# A nanobody against a Cystobacterineae carrier domain-containing protein

The starting design is a 125-residue nanobody set against the helices and loops of its target, a carrier domain-containing protein from Cystobacterineae.

Target: MNQPQLLAGLTRYVAEEILEGDAEDLLPTTPLLELGILNSLETARLMAFVEKQYGIRVPDDAMRVENLSSLKAIADMVYACAQARQA

Starting design: EVQLVESGGGLVEAGGSLRLSCVASGLTLRLLHMAWFRQVPGQEREFVSHIRTSSGSTYYADSVKGRFTISRDNAKNAMYLQMNELKPDDTAVYYCAASLNSSIDFRIAEDYRFWGQGTQVTVSS

This is the structural model for those sequences.
């Protein structure tokens, strides 16, 4: 599983579960926190989805604003967490 | 930038009618919840009415049921509140509120991300 696959899966989740819309309406850079798309509850649910779908547990200290600001930022952070476990 | 702009407020005699409008701009994503709140100085914002934009489902506070009607026009990205049989107790600043997030409690003001500037409704006796 690679970063583009993570980004695609995260995009589909946010579009379908949070926005009730299509993945095509979201950009990797859409400002999720500024627009109120993610809050603490939705972030916890998203991370539970990531663990269930990809087997990647994101530690609490990675859940910072810069890592959660967009789909691209989240995908990069999740991928980094996955790589760190294999090292 | 996302903006909600209310209009249609004013002074009206008791028993009269007003129609409030709220137009959203600066957003390509669909607002899923739109609502009206009202506030009297010195009091917290009070929930008035809500519409779920996808289904058109509506909800009203007990104090306005049967007198107020919320509606929307998705093509104009707009929401309306028809207020009939107005009472002095309806006097307040009315605010348009909206959310992109499907998982809010639509009765809770703090759950809404976007707010208009407010429009004054004054009902004289």
């Amino acid at each position: 599983m690679n970063q583009p696959q993570l980004l695609a899966g995260l995009t589909r989740y946010v579009a379908e579960e949070i926005l009730e819309g299509d993945a095509e309406d979201l950009l990797p850079t859409t400002p999720l926190l500024e627009l109120g798309i993610l809050n603490s509850l939705e972030t916890a649910r998203l991370m539970a989805f990531v663990e269930k779908q990809y087997g990647i547990r994101v530690p609490d200290d990675a859940m910072r604003v810069e890592n959660l600001s967009s789909l691209k930022a989240i995908a990069d952070m999740v991928y980094a967490c996955a790589q760190a476990r294999q090292a | 930038e996302v903006q909600l702009v209310e209009s249609g407020g004013g002074l009206v005699e008791a028993g009269g009618s007003l129609r409030l409008s709220c137009v959203a701009s600066g957003l390509t994503l669909r607002l899923l919840h739109m609502a009206w709140f009202r506030q009297v100085p010195g009091q917290e914002r009070e929930f008035v009415s809500h519409i779920r934009t996808s289904s058109g489902s509506t909800y009203y506070a007990d104090s306005v049921k049967g007198r107020f009607t919320i509606s929307r026009d998705n093509a104009k990205n707009a929401m309306y509140l028809q207020m009939n049989e107005l009472k002095p107790d309806d006097t307040a600043v009315y605010y348009c509120a909206a959310s992109l997030n499907s998982s809010i409690d639509f009765r809770i003001a703090e759950d809404y991300r976007f707010w208009g500037q407010g429009t004054q409704v004054t009902v004289s006796s």

All structures and binding effects here are computed, not measured. Numbering runs sequentially along each chain, with no antibody scheme.

In the binder's CDR3 loop, Leu100, Arg113 and Phe114 gather around target Leu35, while residues 101 to 103 form hydrogen bonds. CDR1 lies along the target's loop from Leu19 to Leu26, and Arg52 of CDR2 forms a salt bridge with target Glu20.

## Leucine 32 to histidine, arginine 113 to proline

Leu32 rests on target Leu19 and Glu20. Arg113 touches target Leu35 and Gly36 and hydrogen-bonds to the Glu34 backbone. Together the swaps are predicted to reduce affinity.

His32 adds hydrogen bonds to target Leu19 and Asp22, but Pro113 loses the Glu34 bond. That loss may outweigh the gains, though the swaps cannot be separated.

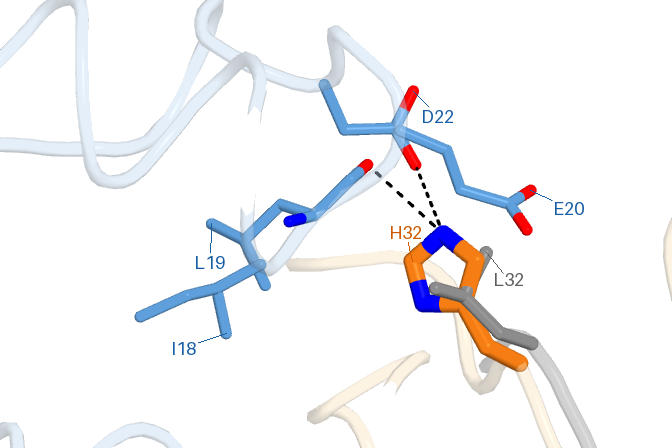
Leucine 32 (gray) to histidine (orange), with target Leu19, Glu20 and Asp22 in blue. These views use one predicted model apiece and draw its polar contacts as dashes; some don't hold up in repeat predictions, and the text doesn't count them.

## Leucine 100 to tryptophan

Leu100 sits against target Leu35 and Ile37. The swap yields a binder expected to grip far less firmly than the start.

No reliable complex emerges. The indole ring is probably too large for this hydrophobic patch.

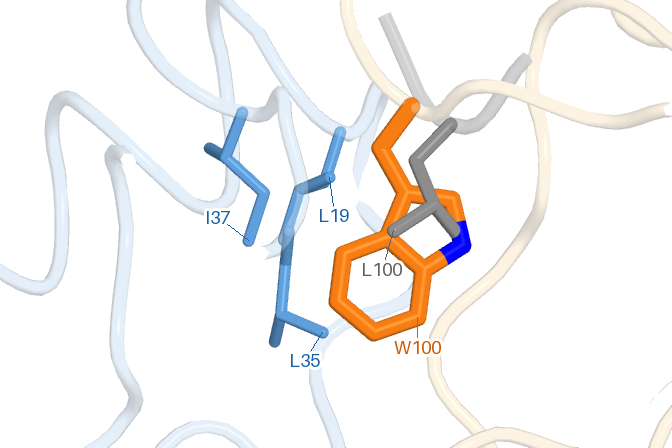
Leucine 100 to tryptophan, with target Leu19, Leu35 and Ile37.

## Leucine 32 to proline, serine 103 to asparagine

Leu32 touches target Leu19 and Glu20, and Ser103 hydrogen-bonds to target Glu42. This mutant is predicted to bind more tightly and becomes the working design.

Pro32 touches only Glu20. Asn103 keeps the Glu42 bond and adds one to the target's Glu17 backbone. The longer amide may bridge these sites while proline stiffens CDR1, but neither earns the credit alone.

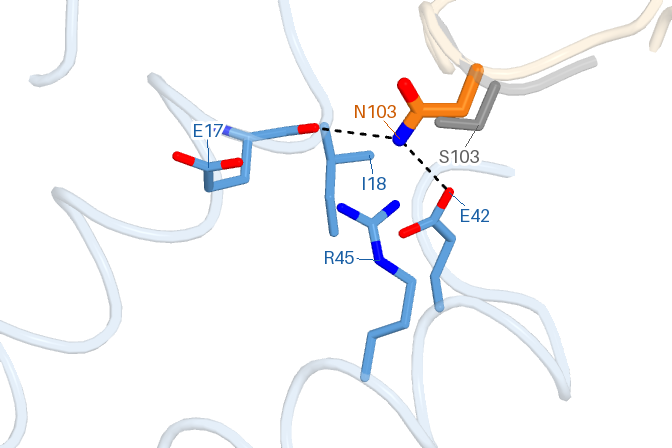
Serine 103 to asparagine, with target Glu17 and Glu42.

## Serine 102 to valine, phenylalanine 114 to leucine

Ser102 hydrogen-bonds to the target's Ile18 backbone through both backbone and side chain. Phe114 lies on target Leu35. The pair is modelled as roughly affinity-neutral and is not kept.

Val102 retains the backbone bond and touches target Ile18, Leu19 and Glu20, while Leu114 has no stable contact. Gain and loss may cancel.

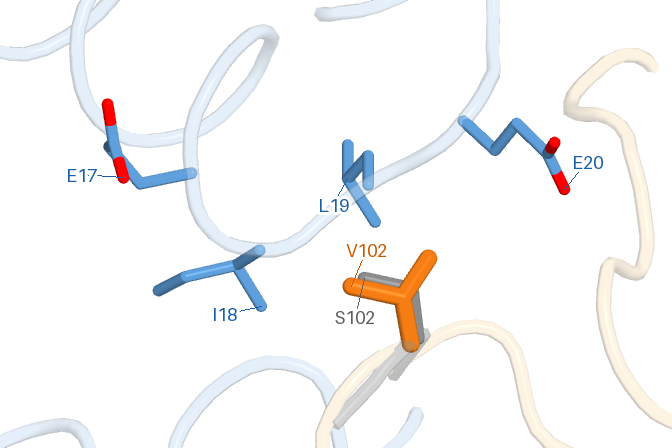
Serine 102 to valine, with target Ile18, Leu19 and Glu20.

## Asparagine 103 to tyrosine, isoleucine 108 to aspartate

Asn103 bridges target Glu17 and Glu42, whereas Ile108 has no lasting target contact. The predicted grip is much weaker than the working design's.

The binder cannot be placed with confidence. Losing the bridge or adding negative charge against an acidic target could be responsible.

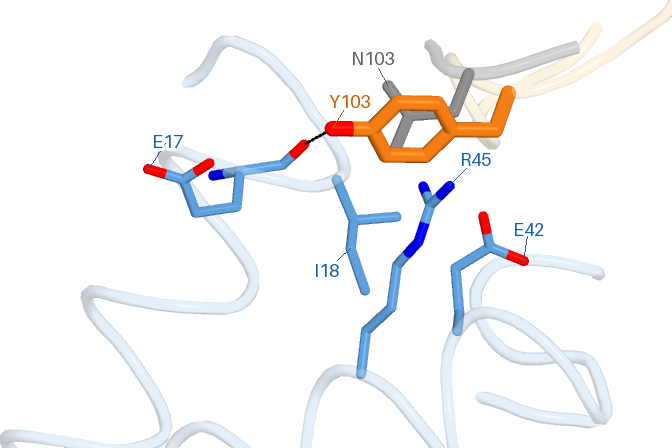
Asparagine 103 to tyrosine, with target Glu17, Glu42 and Arg45.

## Leucine 29 to tyrosine, phenylalanine 114 to isoleucine

Leu29 meets target Leu19 and Asp25, and Phe114 meets target Leu35. This mutant is computed to bind far more loosely.

There is no dependable structure to inspect. Reshaping two hydrophobic contacts at once may spoil the fit.

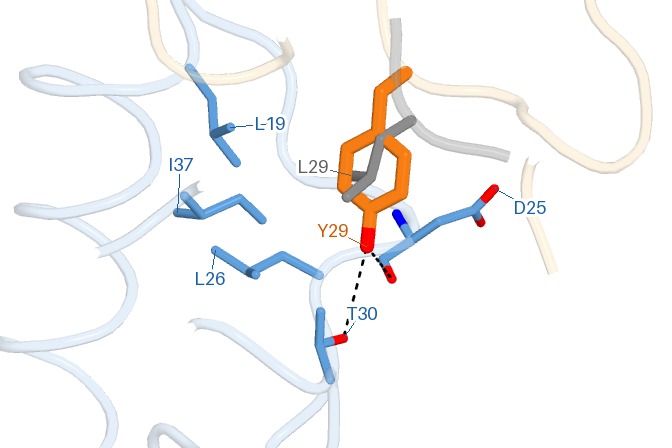
Leucine 29 to tyrosine, with target Leu19, Asp25 and Leu26.

## Asparagine 103 to histidine, phenylalanine 114 to tyrosine

Asn103 bonds to target Glu17 and Glu42, and Phe114 covers target Leu35. The swaps sharply reduce predicted affinity.

The binding geometry is uncertain. Histidine may miss the amide's hydrogen bonds, or the tyrosine hydroxyl may suit its nonpolar surroundings poorly.

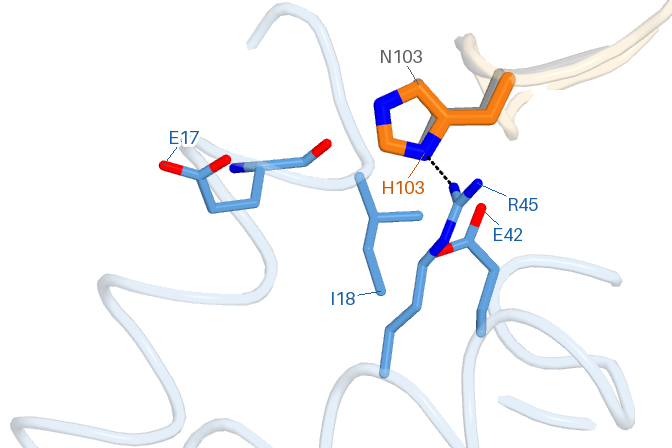
Asparagine 103 to histidine, with target Glu17 and Glu42.

## Aspartate 111 to glycine

Asp111 makes no stable target contact. The swap yields a binder expected to grip about as firmly, and it is not kept.

Gly111 also lacks a target partner, which probably explains the indifference.

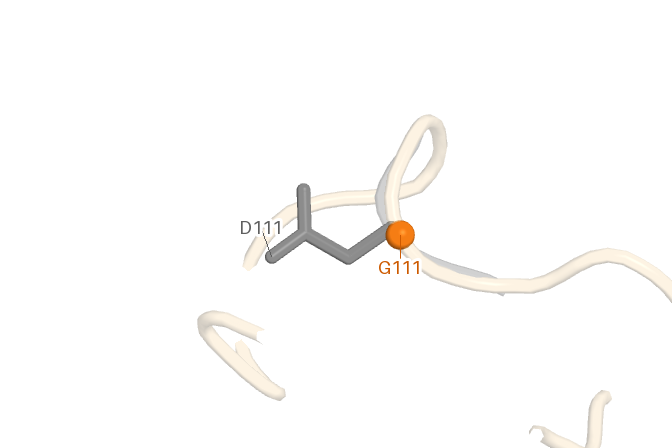
Aspartate 111 to glycine, with no target residue nearby.

## Threonine 28 to valine

Thr28 only grazes target Asp25. The mutant is predicted to bind much like the working design, which stays.

Val28 loses that contact, suggesting it contributes little.

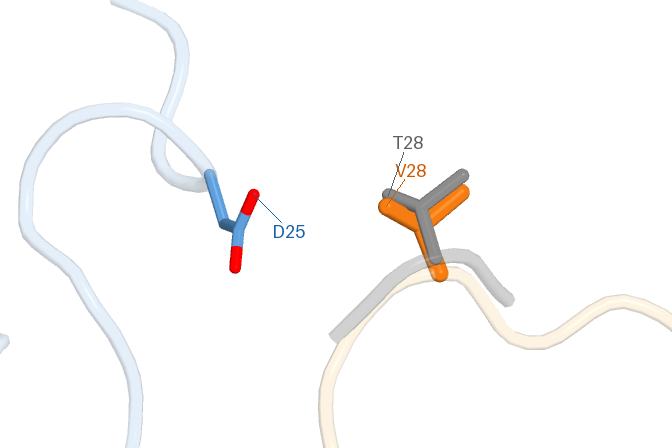
Threonine 28 to valine, with target Asp25.

## Isoleucine 108 to asparagine

Ile108 lies outside the interface. The swap is computed to be about affinity-neutral and is set aside.

Asn108 also stays clear of the target, so its polarity seems to matter little.

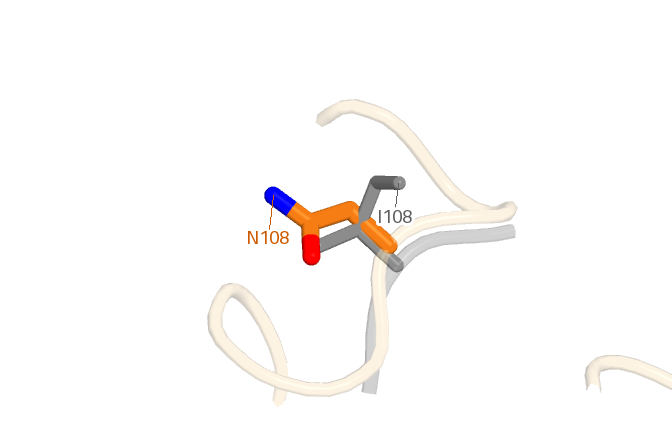
Isoleucine 108 to asparagine, with no target residue nearby.

## Serine 102 to glutamate

Ser102 holds the target's Ile18 backbone through hydrogen bonds. With glutamate, the modelled grip is far weaker.

The backbone bond survives, but the new carboxylate sits close to target Glu20, so repulsion is the likely cause. Binder Leu29 also loses touch with target Leu19.

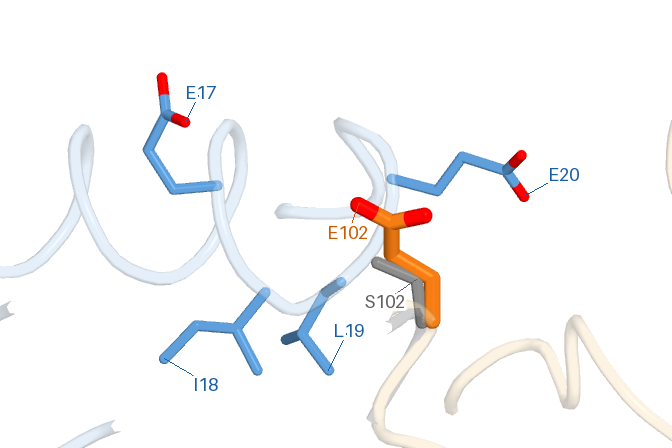
Serine 102 to glutamate, with target Ile18 and Glu20.

## Leucine 31 to proline

Leu31 has no consistent contact with the target. The mutant is predicted to bind more tightly and becomes the working design.

Pro31 has no target partner either. Binder Pro32 gains contact with target Leu19, while binder Arg113 leaves target Gly36. These shifts hardly explain the gain; proline may hold CDR1 in a favorable shape.

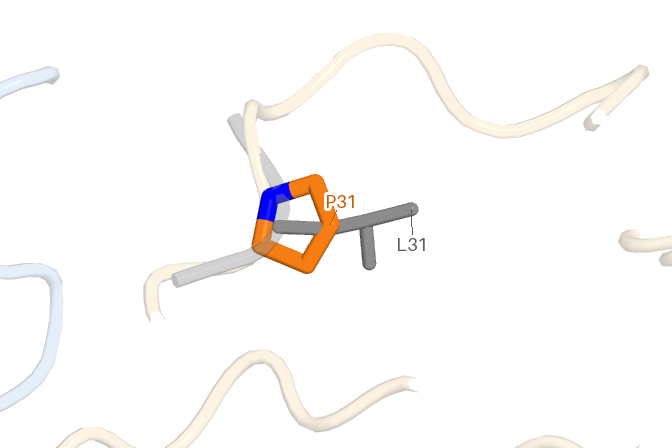
Leucine 31 to proline, with no target residue nearby.

## Aspartate 111 to glycine, with Pro31 present

Asp111 still sits apart from the target. The swap leaves predicted affinity about level and is again not kept.

Gly111 gains no contact, so this side chain appears dispensable in both backgrounds.

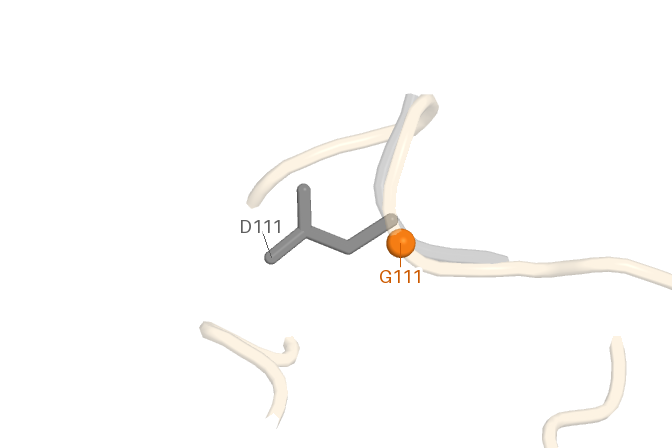
Aspartate 111 to glycine, with no target residue in range.

## Asparagine 101 to glycine

Asn101 nestles against target Ile18 and Glu42, hydrogen-bonding to the latter. The swap yields a binder expected to grip far less firmly.

No trustworthy complex results. Glycine removes the side chain and may also loosen CDR3.

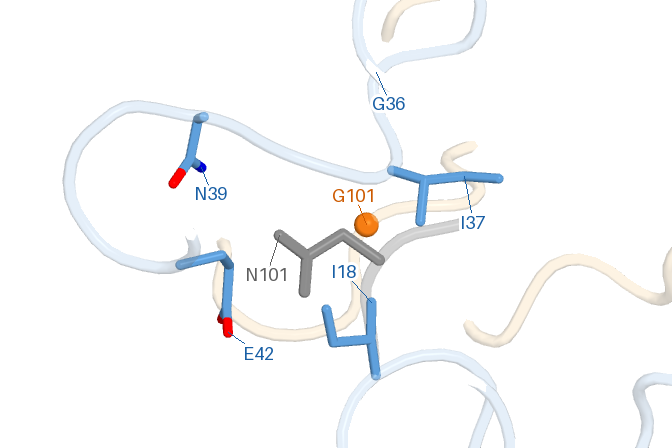
Asparagine 101 to glycine, with target Ile18, Ile37 and Glu42.

## Asparagine 103 to tyrosine

Asn103 still links target Glu17 and Glu42. This single mutant is predicted to bind more loosely.

Tyr103 keeps the Glu17 bond and leans on target Glu17, Ile18, Glu42 and Arg45, but loses the hydrogen bond to Glu42. Broader packing apparently fails to replace that bond.

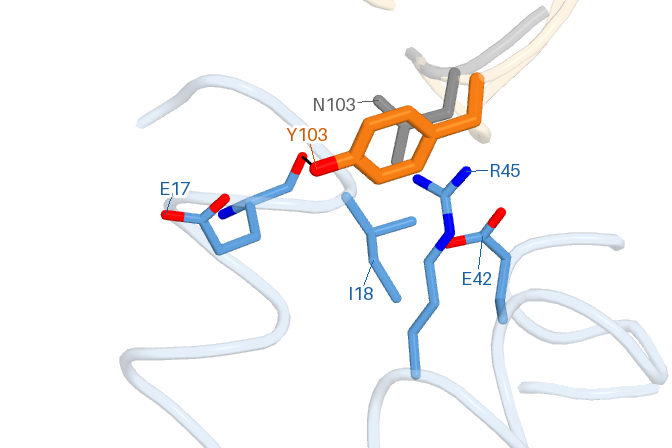
Asparagine 103 to tyrosine, with target Glu17, Ile18, Glu42 and Arg45.

## Serine 102 to glycine

Ser102 bonds to the target's Ile18 backbone and touches Glu20. The swap is computed to enhance affinity and joins the working design.

Gly102 keeps only the backbone bond, and binder Leu100 now reaches target Leu19. Removing the side chain may let the loop settle closer.

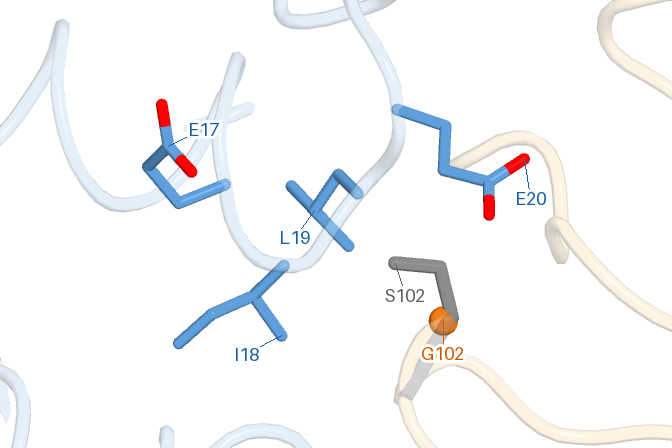
Serine 102 to glycine, with target Ile18, Leu19 and Glu20.

## Glycine 102 to proline

Gly102 pairs backbone to backbone with target Ile18. Proline gives a much weaker predicted grip.

The binder finds no convincing placement. Proline lacks a backbone NH and restricts the chain's angles, either of which could break the pairing.

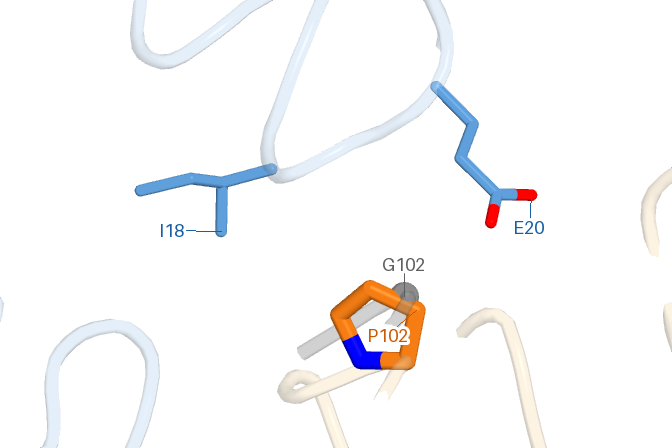
Glycine 102 to proline, with target Ile18 and Glu20.

## Glycine 102 to asparagine

Gly102 meets the target only at the Ile18 backbone. This mutant is expected to bind more loosely.

Asn102 preserves that bond and touches target Leu19 and Glu20, but binder Pro32 and Leu100 both lose Leu19. The added side chain may crowd them away.

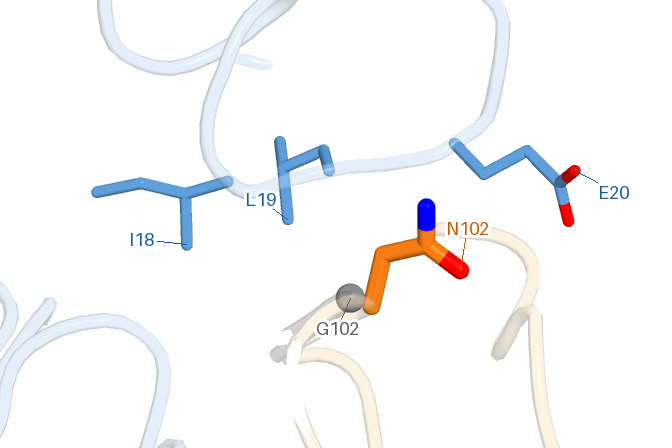
Glycine 102 to asparagine, with target Ile18, Leu19 and Glu20.

## The final design and the target's preferences

The best design carries leucine 31 to proline, leucine 32 to proline, serine 102 to glycine and serine 103 to asparagine. Its interface is modelled with confidence, and it is predicted to bind far more tightly than the start.

Final design: EVQLVESGGGLVEAGGSLRLSCVASGLTLRPPHMAWFRQVPGQEREFVSHIRTSSGSTYYADSVKGRFTISRDNAKNAMYLQMNELKPDDTAVYYCAASLNGNIDFRIAEDYRFWGQGTQVTVSS

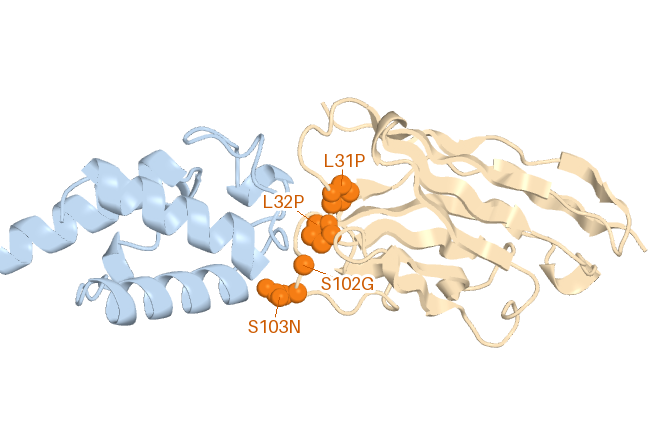
The final complex, with the target pale blue, the binder pale orange and the changed side chains as orange spheres.

The predictions favor a close-fitting CDR3. Position 100 suits leucine, which covers target Leu19, Leu35 and Ile37. Asparagines at 101 and 103 engage target Glu42, and glycine between them pairs with the target's Ile18 backbone. Nearby, binder Arg113 bonds to the target backbone at Leu33 and Glu34, and Phe114 covers target Leu35, though neither is tested alone.

In CDR1, the predictions favor proline at 31, alongside a Pro32 that rests on target Leu19 and Glu20. Binder Arg30 and Arg52, never varied, supply positive charge opposite target Asp22 and Glu20.

The models argue against tryptophan at 100, glycine at 101, an aromatic ring at 103, and negative charge, proline or asparagine at 102. Single swaps at 28, 108 and 111 make little predicted difference.